# Side-chain edits in a minibinder against Bacteroidales HU

The starting design was an 89-residue helical minibinder modelled against DNA-binding protein HU from Bacteroidales, with its second helix lying along a target helix.

Target sequence: MRKADIVDYLTSNTSLSRSQAITAIDSVFEAIEKSLCKDESVYIRGFATIKVCTTKERKARNISKGTTVIIPAQRTVKLVVSKQLKAKMNS

Starting design: GHYSEADIEKLADRLLDAMSAFENAILAGKSVKEIADRFQEILKVANEINIKLSDKQAERAIEIAEERAKKTGRPIGAGLEFAKILLLP

In silico complex, binder last:
């Protein structure tokens, strides 16, 4: 499924023009980005949670030099699948 | 539980306001940044509904918001589609 398919869904199910539907979709993704940057997870009932997480600091080796590098803790995002979707996938 | 019909109706009204503000910003040709701010309001209300309400109560909140939008002539087309995606299994 591509972005154009989502645009077609909106134009088919709303009165929006194609231009308005593209703008709406771009705005939805910008809103999701803004929320995640504020440490606010996005909940999609029955589907998944887009969850803000933090990795732990760890050590890794530079294989070519044999030295140790410290990889700092980083903020990241995980998709946590709902029980309902997991059940559907395994039915 | 602790969430009465009146609590569901209050969340439905907040959802309606957020959906209508989002829809109106799109229809008025506002920028992506301005429309995104309106969608963040939908996300905020939807997150509260997801935390506080059961699946059945969330469905009822959407039904109330849709009914009141029709009654008052407030546009919610795309806002409603996204709210359903966020709240209905």
């Amino acid at each position: 499924m591509r972005k154009a398919d989502i645009v077609d869904y909106l134009t088919s199910n709303t009165s929006l023009s194609r231009s308005q539907a593209i703008t709406a979709i771009d705005s939805v993704f910008e809103a999701i980005e803004k929320s995640l940057c504020k440490d606010e997870s996005v909940y999609i009932r029955g589907f998944a949670t887009i969850k803000v997480c933090t990795t732990k600091e760890r050590k890794a080796r530079n294989i070519s030099k044999g030295t140790t590098v410290i990889i700092p803790a980083q903020r990241t995002v995980k998709l946590v699948v709902s029980k309902q979707l997991k059940a559907k996938m395994n039915s | 539980g602790h969430y009465s019909e009146a609590d569901i109706e209050k969340l439905a009204d907040r959802l309606l306001d957020a959906m209508s503000a989002f829809e109106n910003a799109i229809l008025a040709g506002k920028s992506v940044k301005e429309i995104a701010d309106r969608f963040q309001e939908i996300l905020k209300v939807a997150n509260e509904i997801n935390i506080k309400l059961s699946d059945k109560q969330a469905e009822r909140a959407i039904e109330i918001a849709e009914e009141r939008a029709k009654k008052t002539g407030r546009p919610i087309g795309a806002g409603l589609e996204f709210a359903k995606i966020l709240l209905l299994p």

Binder helix 2 covered the target from Asp26 to Ser35, flanked by contacts from helices 1 and 4, while several binder residues gathered around target Arg45. All structures and effects on binding were computed, not measured. Each design was compared with the baseline, the best design up to that point.

## K30S + F82L

Binder Lys30 grazed target Thr23, and Phe82 packed against target Leu10 and Val28. Predicted binding was reduced. Ser30 remained peripheral, while Leu82 kept only Val28, suggesting that it filled this hydrophobic patch less well.

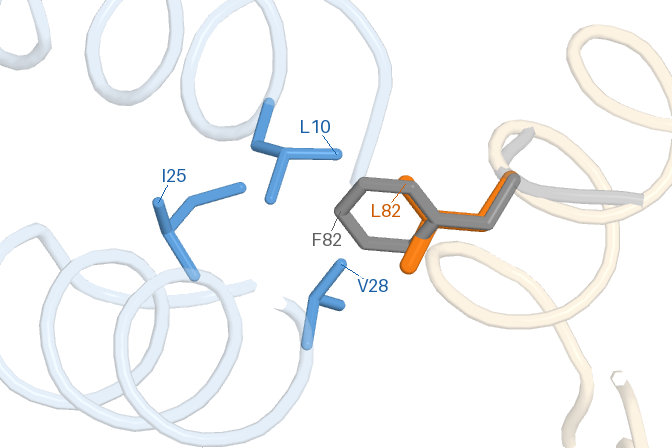
F82L beside target Leu10, Ile25 and Val28, with the old side chain gray, the new one orange and target residues blue. Throughout, dashed lines are the polar contacts of just the one model drawn; the text goes by what most predictions agree on, which may be fewer bonds.

## F39Y + P89D

Binder Phe39 rested on target Val28 and Ala31; Pro89 brushed target Arg45 and Gly46. This design ranked lower. Tyr39 kept the packing and Asp89 paired with target Lys88, but binder Ile49 lost its backbone hydrogen bond to Arg45. The added hydroxyl may have suited its nonpolar surroundings poorly.

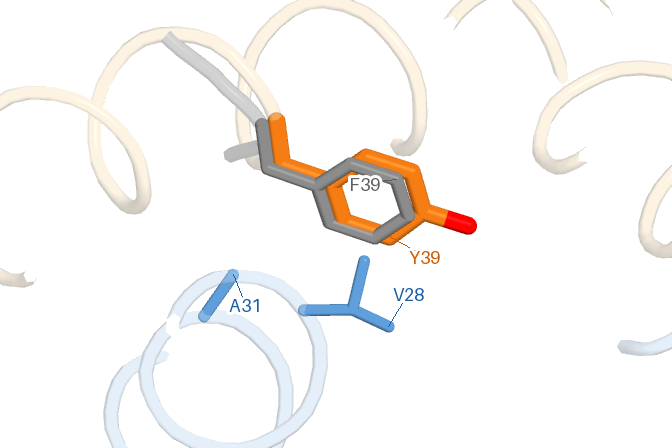
F39Y with target Val28 and Ala31.

## E23M

Binder Glu23 made marginal contact with target Leu16. The edit was predicted to impair binding. Met23 packed on Leu16, but binder Ile26 no longer did, so the new contact apparently displaced an existing one.

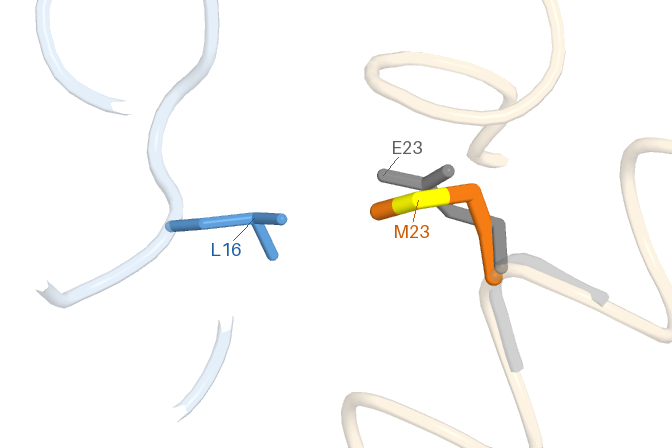
E23M with target Leu16.

## E81D

Binder Glu81 hydrogen-bonded to target Tyr9. The predicted effect was strongly negative. Asp81 only skimmed target Asn13 and Thr14, and binder Gln40 lost its hydrogen bond to target Ser35. The shorter acid probably left a charge stranded at the interface.

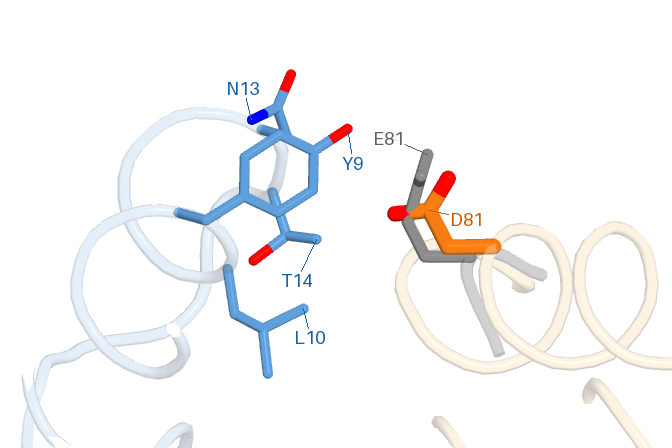
E81D with target Tyr9, Leu10, Asn13 and Thr14.

## K30P + A58H

Binder Lys30 and Ala58 lightly touched target Thr23 and Arg45, respectively. The design ranked far lower. Pro30 stayed marginal and His58 packed and hydrogen-bonded with Arg45, but binder Gln40, Leu43 and Asn47 all lost contacts. Either the rigid proline or the larger histidine may have shifted helix 2.

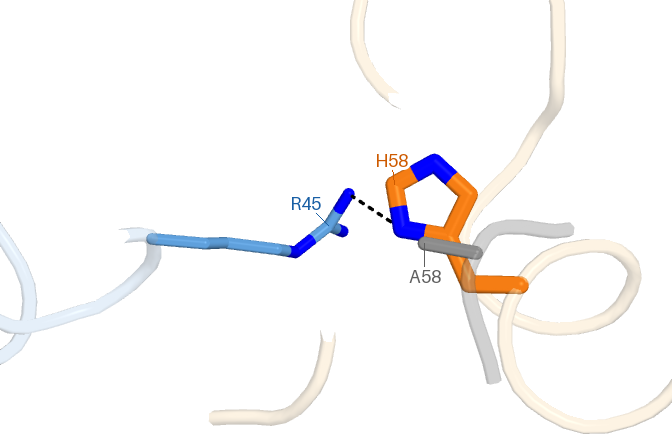
A58H with target Arg45.

## A36D + A58S

Binder Ala36 sat against target Ser27, Glu30 and Ala31, and Ala58 lay at the edge of target Arg45. Predicted binding was greatly reduced. Asp36 formed a salt bridge with target Lys34 and Ser58 hydrogen-bonded to Arg45, but binder Val32 and Gln40 lost hydrogen bonds. Repulsion between Asp36 and nearby Glu30 plausibly contributed.

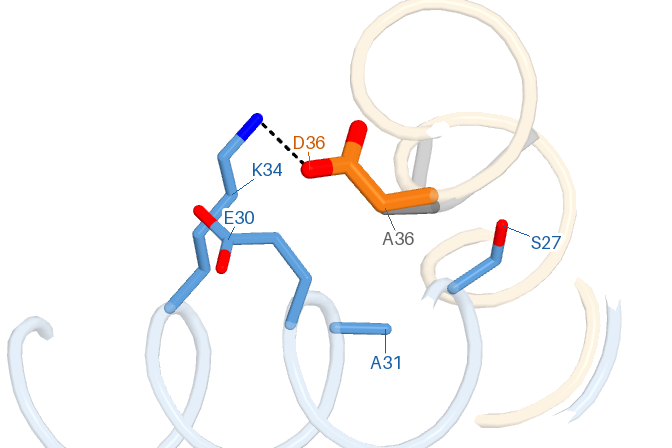
A36D with target Ser27, Glu30, Ala31 and Lys34.

## F22Y + F39L

Binder Phe22 grazed target Ala24 and Val28, while Phe39 packed on Val28 and Ala31. The pair was predicted to impair binding severely. No reliable pose emerged, so the contacts could not explain the result, although both edits altered aromatic residues around the same nonpolar patch.

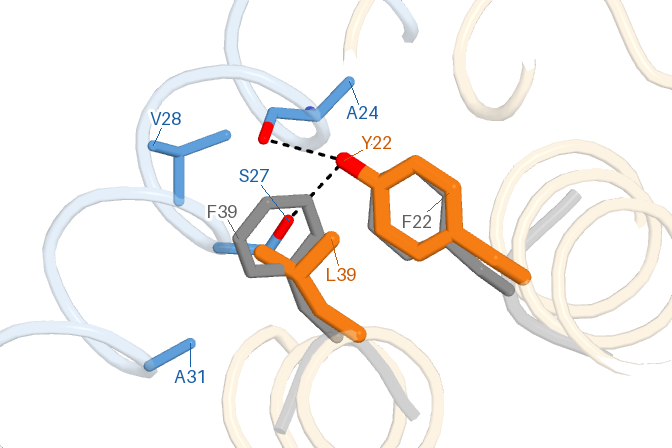
F22Y + F39L with target Ala24, Ser27, Val28 and Ala31.

## I26H + D55W

Binder Ile26 nestled against target Leu16, Gln20 and Ala24, and Asp55 formed a salt bridge with target Arg45. This design ranked much lower and could not be placed with confidence. Giving up the aliphatic side chain, the charge pair or both could have been responsible.

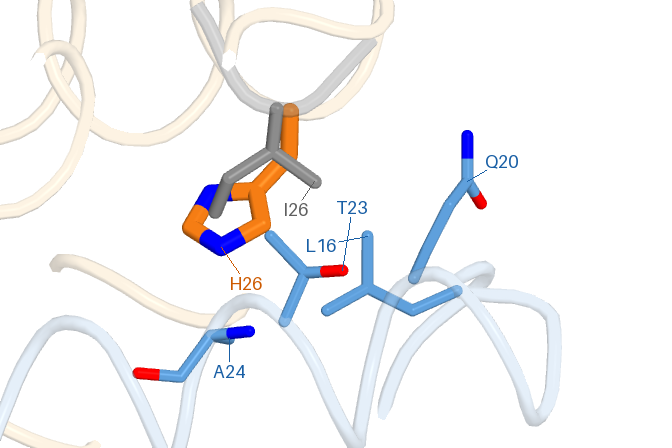
I26H with target Leu16, Gln20, Thr23 and Ala24.

## I26E

This edit replaced only binder Ile26, which contacted target Leu16, Gln20 and Ala24. The predicted effect was strongly negative, and the binding position became uncertain. A carboxylate would be costly to bury here, suggesting a need for a nonpolar side chain.

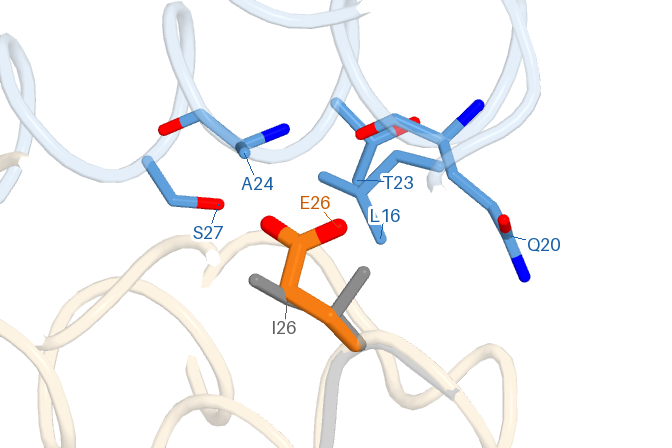
I26E laid onto the earlier design's pose, with target Leu16, Gln20, Thr23, Ala24 and Ser27.

## L86Y + L88D

Binder Leu86 shared a backbone-to-backbone hydrogen bond with target Arg45, which Leu88 only brushed. Predicted binding was sharply reduced. Tyr86 kept that bond and added packing on target Val42 and Ile44, while Asp88 remained marginal. These contacts did not account for the decline.

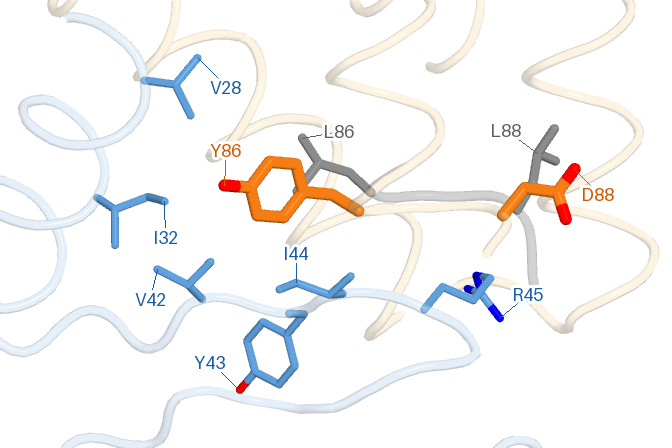
L86Y + L88D with target Val28, Ile32, Val42, Tyr43, Ile44 and Arg45.

## F22M + A58E

Binder Phe22 lay loosely by target Ala24 and Val28, and Ala58 by target Arg45. The design ranked lower. Met22 stayed marginal, and Glu58 found no stable partner despite the nearby arginine. Binder Gln40, Leu43 and Asn47 lost contacts, suggesting a less well seated helix 2.

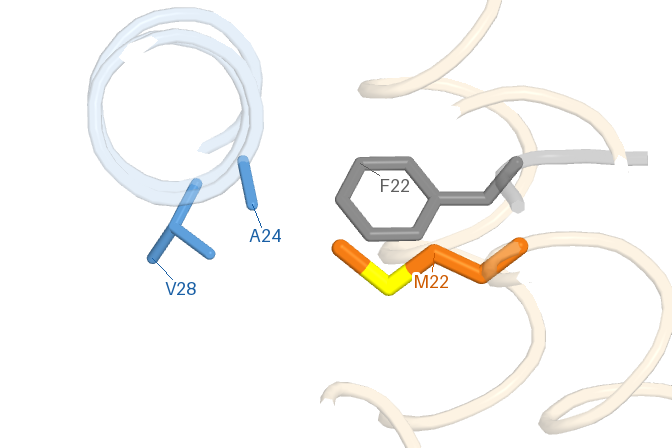
F22M with target Ala24 and Val28.

## V32K + K33T

Binder Val32 packed on target Asp26, Ser27 and Glu30, with a backbone hydrogen bond to Ser27; Lys33 grazed Glu30 and target Lys34. Predicted binding was improved, and both edits entered the baseline. Lys32 kept the Asp26 and Ser27 contacts, and Thr33 hydrogen-bonded to Glu30. Moving the positive charge toward the acidic residues and away from Lys34 may have helped.

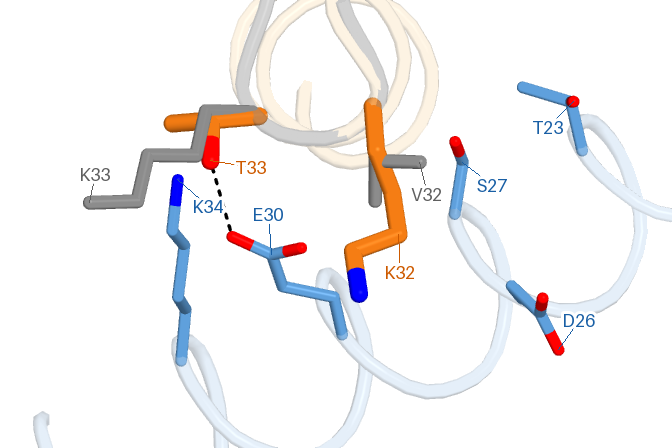
V32K + K33T with target Thr23, Asp26, Ser27, Glu30 and Lys34.

## K32L

Binder Lys32 lay against target Asp26 and Ser27, its backbone bonded to the latter. The predicted effect of leucine was negative. Leu32 retained the packing but lost the hydrogen bond and the charge, supporting the inference that lysine suited this acidic surface.

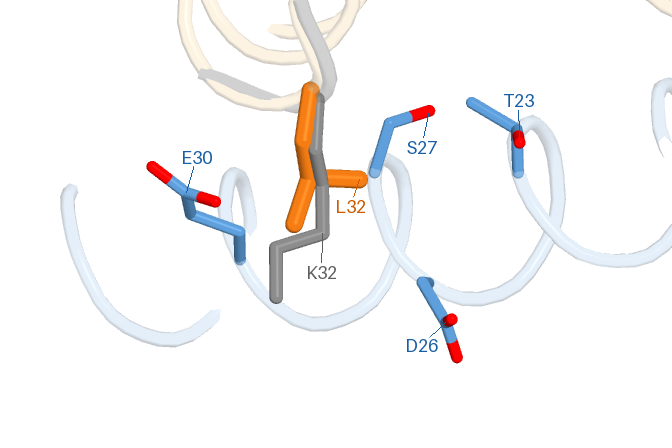
K32L with target Thr23, Asp26, Ser27 and Glu30.

## E81V

This edit removed the hydrogen bond from binder Glu81 to target Tyr9. It was predicted to improve binding and was carried forward. Val81 packed on Tyr9 and Leu10, suggesting that a compact hydrophobic group fitted this site better than either acid.

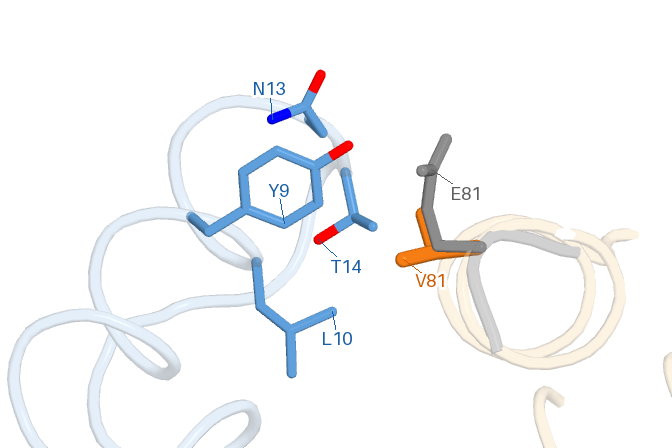
E81V with target Tyr9, Leu10, Asn13 and Thr14.

## A78Q

Binder Ala78 lightly contacted target Leu10, Thr14 and Leu16. The design ranked far lower, with no dependable pose. Glutamine may have been too large and polar for the space beside these leucines.

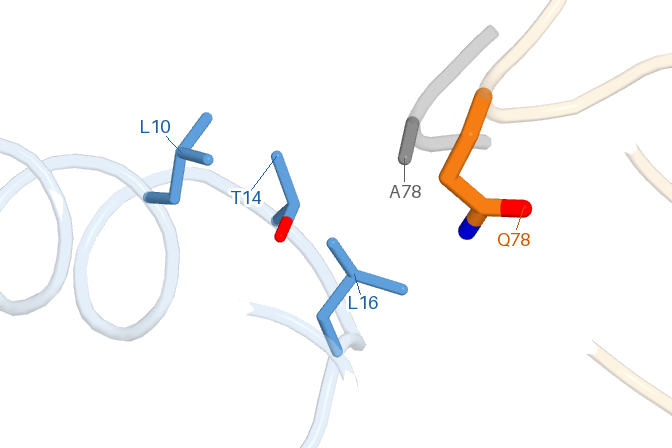
A78Q with target Leu10, Thr14 and Leu16.

## I49K + V81Y

The backbone of binder Ile49 hydrogen-bonded to target Arg45, and Val81 packed on target Tyr9 and Leu10. Predicted binding was reduced. Lys49 made no lasting contact, and Tyr81 exchanged Tyr9 for target Asn13. Binder Gln40 and Ala78 gained contacts, but Leu43 and Asn50 lost some. Positive charge near Arg45 or excess bulk at position 81 may have disturbed the fit.

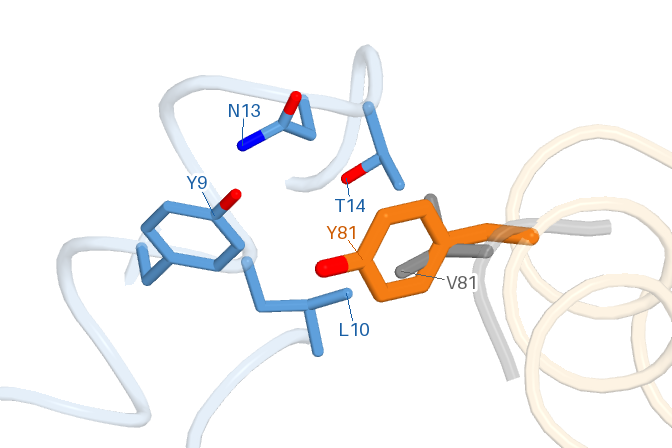
V81Y with target Tyr9, Leu10, Asn13 and Thr14.

## Q40Y + L53Y

Binder Gln40 packed on target Ala31 and Lys34 and hydrogen-bonded to Ser35; Leu53 bonded to target Arg45 through its backbone. This design ranked higher and became the baseline. Tyr40 packed on target Lys34, Ser35 and Glu40, also hydrogen-bonding to Glu40. Tyr53 kept the backbone bond, and binder Ala58 now packed on Arg45. The longer reach of Tyr40 was a plausible benefit, though neither edit was tested alone.

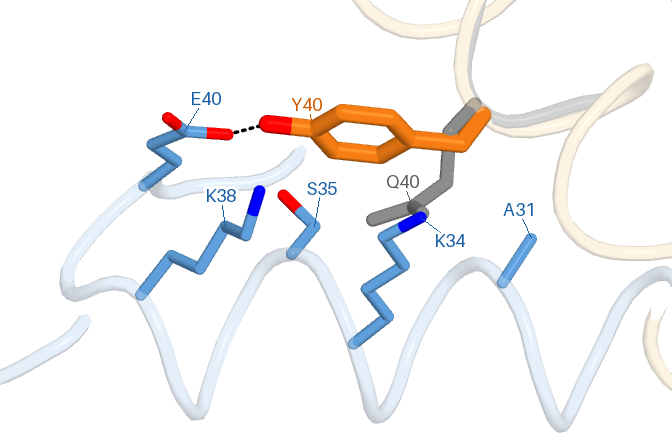
Q40Y with target Ala31, Lys34, Ser35, Lys38 and Glu40.

## The design with V32K + K33T + E81V + Q40Y + L53Y

The best design overall carried these five edits and ranked far higher than the start. Its interface was confidently predicted and included a salt bridge from binder Lys32 to target Glu30.

Final design: GHYSEADIEKLADRLLDAMSAFENAILAGKSKTEIADRFYEILKVANEINIKYSDKQAERAIEIAEERAKKTGRPIGAGLVFAKILLLP

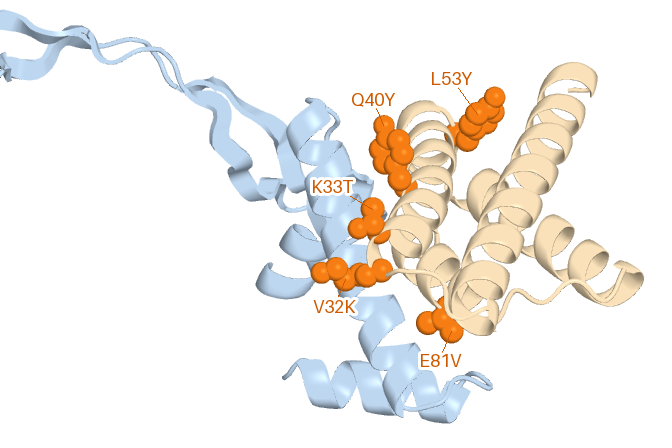
The final complex, with the target pale blue, the binder pale orange and side chains that differ from the start as orange spheres.

## What the predictions favored

The predictions favored a nonpolar core: binder Ile26 against target Leu16 and Ala24, Phe39 and Phe82 around target Val28, and compact Val81 on target Tyr9 and Leu10. Small alanines were retained at binder positions 36 and 78, where space appeared limited.

Around that core, they favored complementary polar groups: binder Lys32 and Thr33 by target Asp26 and Glu30, Asp37 opposite target Lys34, and Tyr40 reaching target Glu40. Target Arg45 was held by binder Asp55, Asn50 and the backbone at positions 49, 53, 86 and 87, an arrangement that appeared worth preserving.

The clearest things to avoid were glutamate at binder position 26, aspartate at 81, glutamine at 78, leucine at 32 and methionine at 23. Paired edits also cautioned, less conclusively, against an acid at 36 and against replacing Ala58 or the interface phenylalanines. A new contact did not by itself improve predicted binding, particularly when established contacts were lost.